Supplementary Note: Predicted effects of side-chain replacements in a nanobody directed at a BFN domain-containing protein

The target is a BFN domain-containing protein from Bacillota; the sequence used here may be one domain of a longer protein. Every structure and every binding effect described below is computed, and none has been measured.

Target sequence: MIEMYVLNVAFFQEGGGFAVLLCDKNNKMVLPIFIGPLEAQSIALALEKQQLPRPITHDLMVNIFQKFGISIQKVVITDIKDGTYYAELYLKDYNNVISVIDSRPSDAIALALRTNSPIYMAPKLIEFTYKYEELIPQ

The site combines a greasy surface with an acidic edge. Target strands supply A10, F11, F12, L21, P32, F34, I80 and Y85, along with the glycines G16 and G17. Target loops add Q13, E14, G15, G83, T129, Y130, I136 and P137, and helical segments contribute E127, F128, E133, E134 and L135. A binder therefore meets aromatic and aliphatic side chains next to several negative charges.

The binder is a nanobody of 114 residues, numbered sequentially along the chain shown.

Starting nanobody sequence: QVQLQESGGGLVQAGGSLRLSCAASGSDGGDFIAGWYRQAPGKQREFVAISFGLLLNYAGSVKGRFTISRDNAKNTVYLQMNSLEPEDTAVYYCNVLTPGGKYWGQGTQVTVSA

In the starting model, binder I33 (CDR1), F52 (CDR2) and L97 (CDR3) cover much of the greasy surface. I33 lies against target F12, P32 and Y130; F52 against A10, F12, L21 and L135; L97 against P32, F34 and Y130. Binder N57 hydrogen-bonds to the backbone of target E133 and E134, N95 hydrogen-bonds to Y130, and K102 hydrogen-bonds to the backbone of T129. Binder D31 hydrogen-bonds to the backbone of G15 and G17, although its negative charge sits near that of target E14. Framework residue R70 forms a salt bridge with E14. This design is the first template, and each variant below is compared with the template current at that point.

The first variant carries a single CDR2 replacement, L54->E. Predicted binding is unchanged, and the template stays as it is. In the template, binder L54 rests against target Q13, and E54 does the same in the variant. Elsewhere, binder D31 loses its contact with target F34. A likely reason for the neutral result is that Q13, a polar residue with an aliphatic stem, can accommodate either side chain.

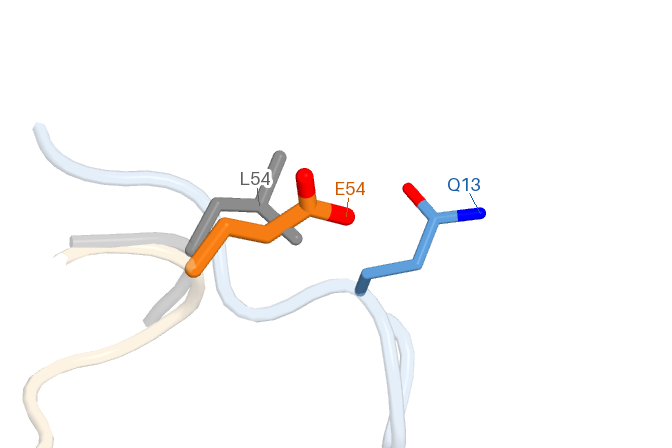
Close-up of L54->E, with the old side chain in gray, the new one in orange and target residue Q13 in blue. Only one of the repeated predictions is pictured each time, with dashes for its possible hydrogen bonds; a bond that most other predictions lack is treated as absent in the text.

The next variant combines F32->M in CDR1, N57->Y in CDR2 and T98->I in CDR3. Its predicted binding is greatly reduced, and the template is kept. Before the change, binder F32 and T98 make only slight contacts, F32 with target F12 and F34 and T98 with F34. N57 does more, hydrogen-bonding to the backbone of target E133 and E134 and resting against P137. The variant is not placed reliably on the target, so its new contacts cannot be read. Loss of the N57 hydrogen bonds may contribute, since tyrosine is much larger than asparagine, but the three replacements are not separated.

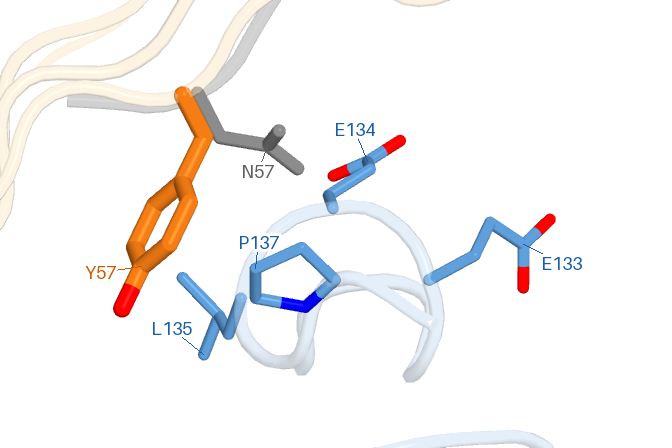
Close-up of N57->Y, with target residues E133, E134, L135 and P137.

A single CDR3 replacement follows, L97->I. The modelled interface deteriorates severely, and L97 stays in the template. There, binder L97 lies against target P32, F34 and Y130. The isoleucine variant again has no reliable placement, so the contacts cannot show what goes wrong. Leucine and isoleucine are equally greasy and equal in size, which suggests that side-chain shape matters here: isoleucine branches right beside the backbone, and leucine one carbon further out.

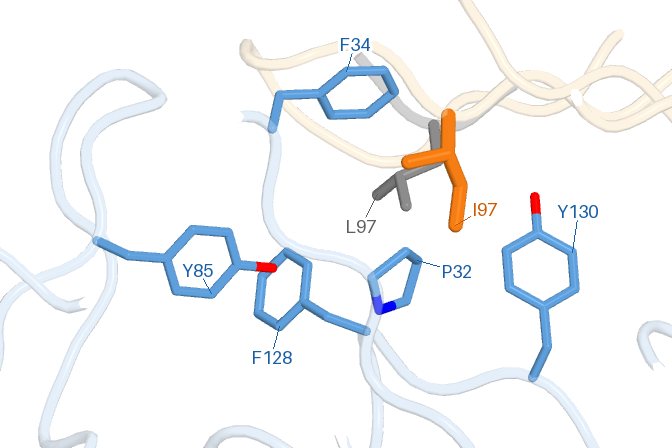
Close-up of L97->I, with target residues P32, F34, Y85, F128 and Y130.

Another variant joins I33->W in CDR1 to G53->A and L55->M in CDR2. Together they are computed to be unfavorable, and none is carried forward. Binder I33 touches target F12, P32 and Y130; W33 reaches A10, F12, A19, P32 and F34 but gives up Y130. A53 gains a firmer contact with F12, while M55, like L55 before it, makes only slight contact, now with L135 and I136. Binder D31 loses its contact with F34, and I50 loses L135. The bulk of tryptophan may disturb its neighbors, though the variant does not isolate that effect.

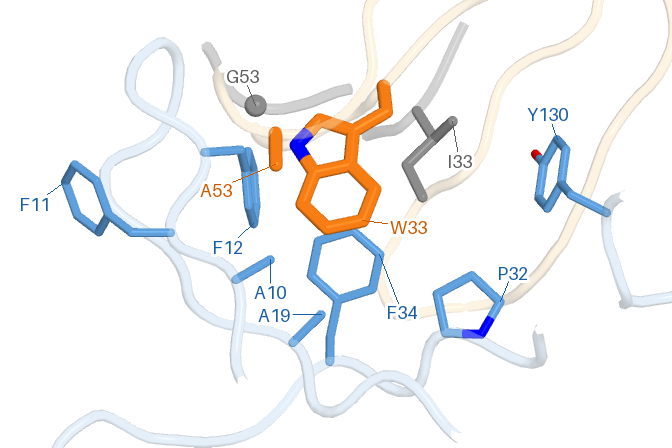
Close-up of I33->W and G53->A, with target residues A10, F11, F12, A19, P32, F34 and Y130.

The CDR2 replacement L55->T is then tested alone. Predicted binding is improved, and T55 enters the template. Binder L55 grazes target L135, whereas T55 settles against target P137. Threonine is smaller and more polar than leucine, and may suit this edge of the interface better than a large greasy side chain that finds little to cover.

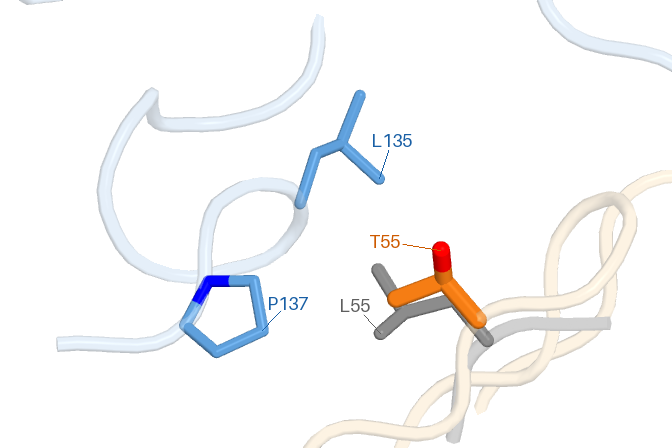
Close-up of L55->T, with target residues L135 and P137.

With T55 in place, P99->M in CDR3 is tried. Predicted binding is unchanged, and P99 is retained. Binder P99 rests against target F34. The longer M99 spreads into slight contacts with F34, I80, G83 and Y85. One plausible reading is that several weak greasy contacts make up for one firmer contact.

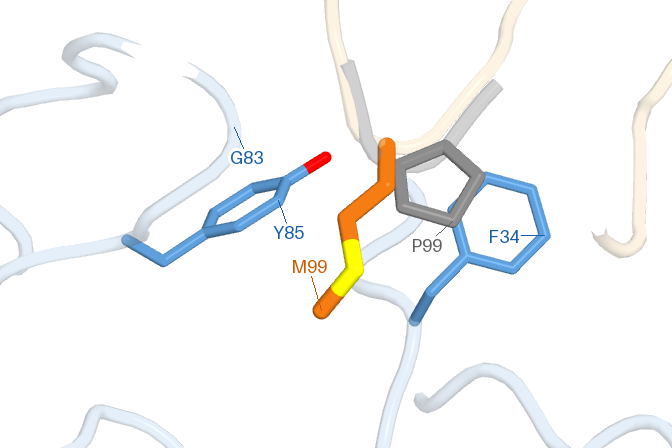
Close-up of P99->M, with target residues F34, G83 and Y85.

Three CDR3 replacements come together next: L97->Q, P99->A and G101->R. The combination is computed to be unfavorable, and the template does not change. Q97 hydrogen-bonds to target Y130 and to the backbone of F128, but it no longer covers P32 and F34 as L97 does. A99 makes only slight contact with G83 in place of P99's contact with F34. R101 forms a salt bridge with target D82, and binder I33 gains contact with F34, while N95 loses its hydrogen bond to Y130. The new polar contacts apparently do not repay the lost greasy ones, although the share of each replacement is unknown.

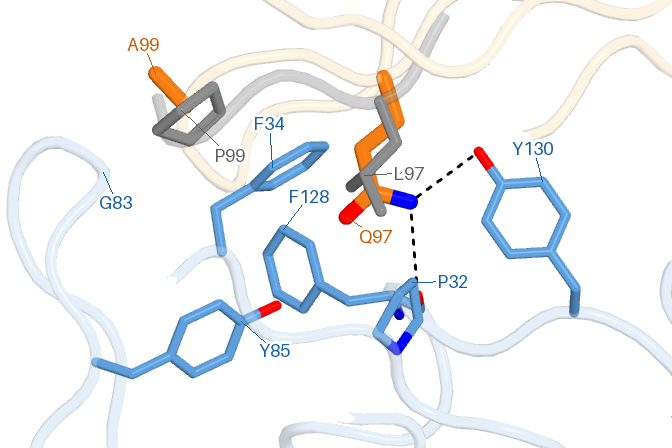
Close-up of L97->Q and P99->A, with target residues P32, F34, G83, Y85, F128 and Y130.

A further variant carries D28->I in CDR1 with L97->M and T98->D in CDR3. Predicted binding is improved, and all three replacements join T55 in the template. Position 28 has no steady target contact before or after. M97 keeps the contacts of L97 with target P32, F34 and Y130, and D98, like T98, only grazes F34. Elsewhere, binder K102 gains a hydrogen bond to the backbone of target E127, and D31 no longer sits close to the like charge of E14. These shifts fit the improvement, but nothing here shows which replacement is responsible.

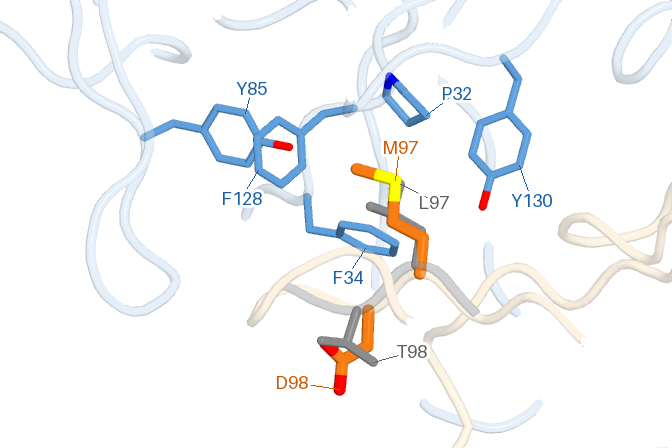
Close-up of L97->M and T98->D, with target residues P32, F34, Y85, F128 and Y130.

From this updated template, G30->R and I33->S in CDR1 are combined with G101->N in CDR3. Predicted binding is greatly reduced, and the template stands. Binder I33 now lies against target F12, P32, F34 and Y130; S33 keeps only Y130, to which it also hydrogen-bonds. R30 rests against G15, and N101 makes the same slight contact with F128 as G101. Binder I50 loses L135, F52 exchanges A10 for P32, P99 gains G83, and N95 loses its hydrogen bond to Y130. The small, polar serine probably leaves greasy target surface uncovered, but the other two replacements may also contribute.

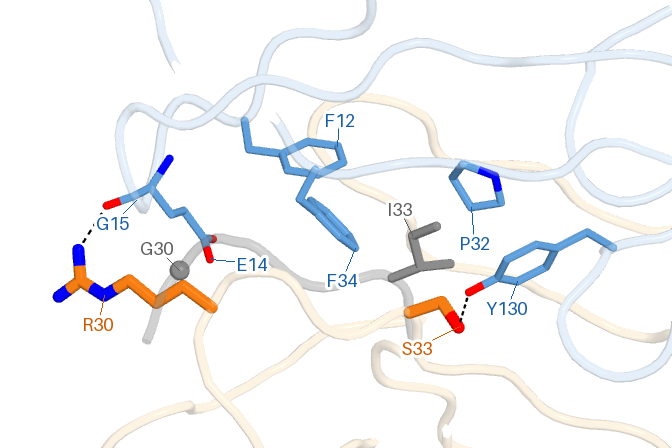
Close-up of I33->S and G30->R, with target residues F12, E14, G15, P32, F34 and Y130.

The replacement P99->M is repeated, this time beside M97. Predicted binding is again unchanged, and P99 remains. M99 lies against target F34 just as P99 does, while the neighboring M97 loses its own contact with F34. The two side chains seem to share the same patch of greasy surface, so one contact may simply replace the other.

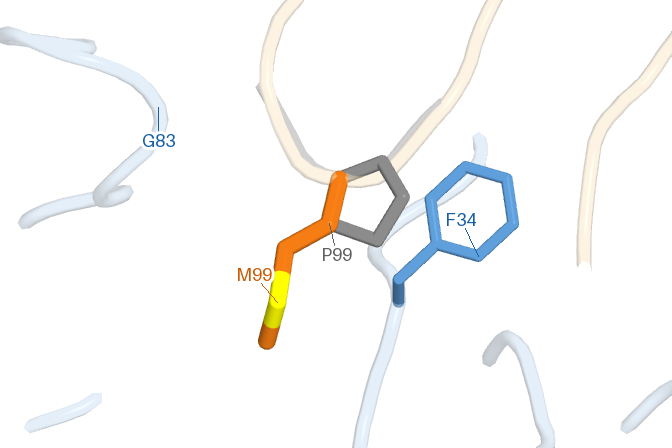
Close-up of P99->M in the updated template, with target residues F34 and G83.

Next comes G100->R, also in CDR3. It makes no real difference to predicted binding, and G100 is kept. Binder G100 only grazes target I80 and G83, while R100 rests more firmly against G83. No salt bridge appears in the model, which may be why the added charge brings no predicted gain.

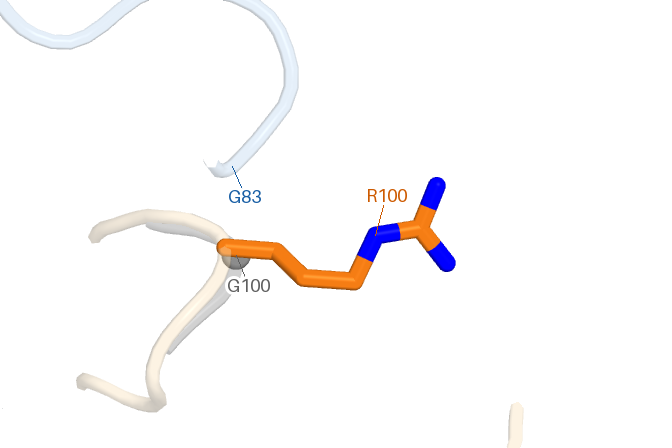
Close-up of G100->R, with target residue G83.

F32->Y in CDR1 is then combined with P99->A and G100->Y in CDR3. Predicted binding is unchanged for the set, and the template is not altered. Y32 repeats the slight contacts of F32 with target F12 and F34, A99 still rests against F34, and Y100 lies against G83. M97 loses its contact with F34. Gains and losses may offset one another, but the combination hides any individual effects.

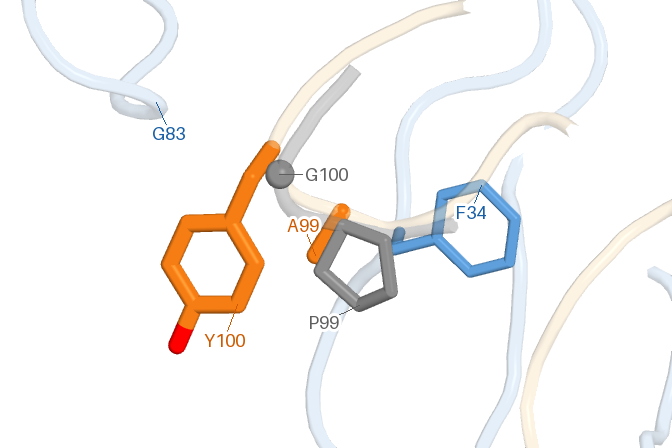
Close-up of P99->A and G100->Y, with target residues F34 and G83.

Another variant brings together D31->Y in CDR1 with I50->Q and T55->L in CDR2. The modelled interface deteriorates severely, and all three replacements are dropped. Binder D31 touches target F12 and G15 and hydrogen-bonds to the backbone of G15 and G17. Y31 touches F12, G15, G17 and F34 but makes neither hydrogen bond. Q50 keeps Y130 and loses L135, while L55 still rests against P137. Losing hydrogen bonds at position 31 and greasy contact at position 50 could both matter; the variant cannot apportion the blame.

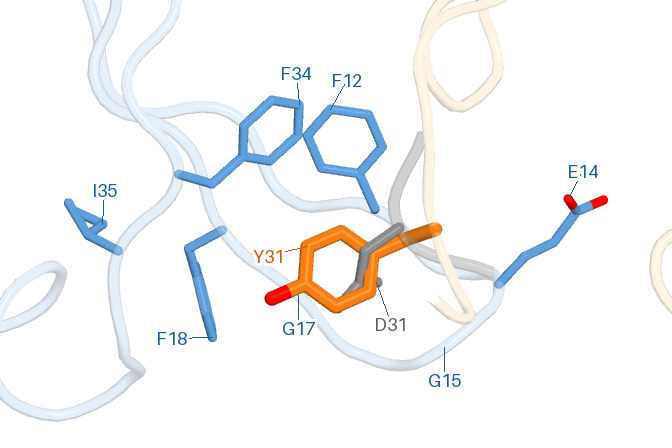
Close-up of D31->Y, with target residues F12, E14, G15, G17, F18, F34 and I35.

G30->H in CDR1 is next paired with V96->Y and M97->V in CDR3. Predicted binding is greatly reduced, and the template is retained. H30 rests against target E14, and Y96 has no steady target contact where V96 had a slight one with Y130. V97 keeps Y130 but loses P32 and F34, and binder K102 also loses its contact with Y130. Valine is shorter than methionine and probably covers less of the greasy surface, though its effect is not isolated.

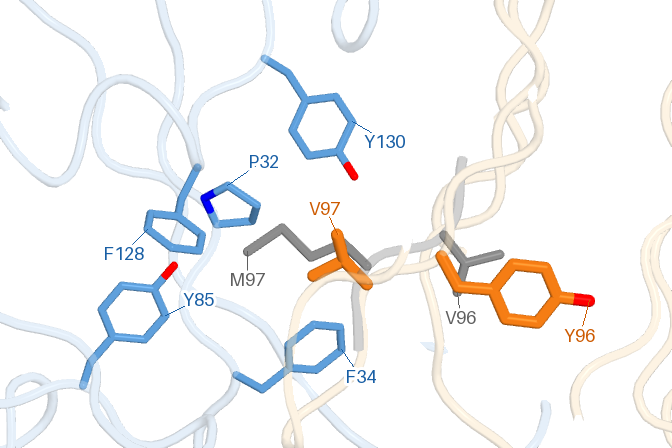
Close-up of M97->V and V96->Y, with target residues P32, F34, Y85, F128 and Y130.

The last variant has one CDR1 replacement, D31->N. Predicted binding is unchanged, and D31 stays. N31 still lies against target F12 and G15 and keeps its hydrogen bond to the backbone of G17, but loses the one to G15. Asparagine is close to aspartate in size and also polar, which may explain why the change is tolerated.

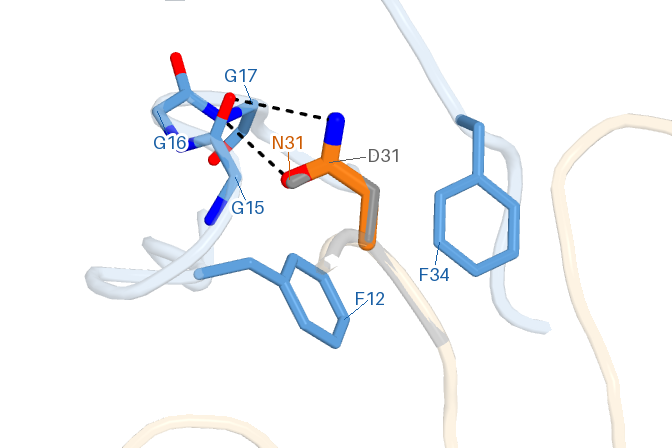
Close-up of D31->N, with target residues F12, G15, G16, G17 and F34.

The best design overall is therefore the template holding D28->I, L55->T, L97->M and T98->D. Its predicted binding is far better than that of the starting nanobody, and its modelled interface is confidently placed.

Final nanobody sequence: QVQLQESGGGLVQAGGSLRLSCAASGSIGGDFIAGWYRQAPGKQREFVAISFGLTLNYAGSVKGRFTISRDNAKNTVYLQMNSLEPEDTAVYYCNVMDPGGKYWGQGTQVTVSA

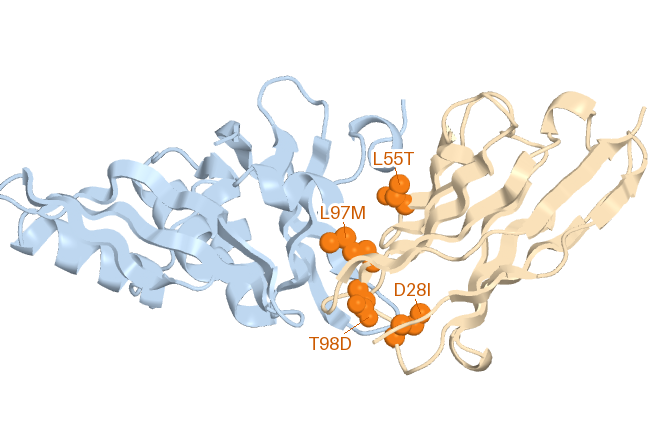
The whole final complex, with the target in pale blue, the binder in pale orange and the side chains that differ from the start as orange spheres.

Taken together, the predictions favor a binder that covers the target's greasy surface with well-fitted side chains and meets its exposed backbone with polar ones. Binder position 97 is the most telling. It favors a long, greasy side chain, leucine or methionine, against target P32, F34 and Y130. Isoleucine alone is strongly unfavorable, and valine and glutamine appear only in combinations that lose binding. Position 33 seems to want a mid-sized greasy residue such as isoleucine, since the combinations with tryptophan and serine both do worse. F52 and I50 add greasy cover, and I50->Q occurs only in a strongly unfavorable set.

Polar side chains serve best where they reach backbone. N57 holds the backbone of target E133 and E134, and K102 that of E127 and T129. Position 31 accepts aspartate or asparagine, while tyrosine is seen only in a poor combination. At position 55, threonine beside target P137 is favored over leucine by a direct test.

Some positions are forgiving: 54 takes leucine or glutamate, 99 takes proline or methionine, and 100 takes glycine or arginine, with little predicted change. The main things to avoid are branching next to the backbone at position 97 and polar replacements that uncover the greasy center. Larger residues at position 30 deserve caution, because arginine and histidine both occur in strongly unfavorable sets, though neither is tested alone.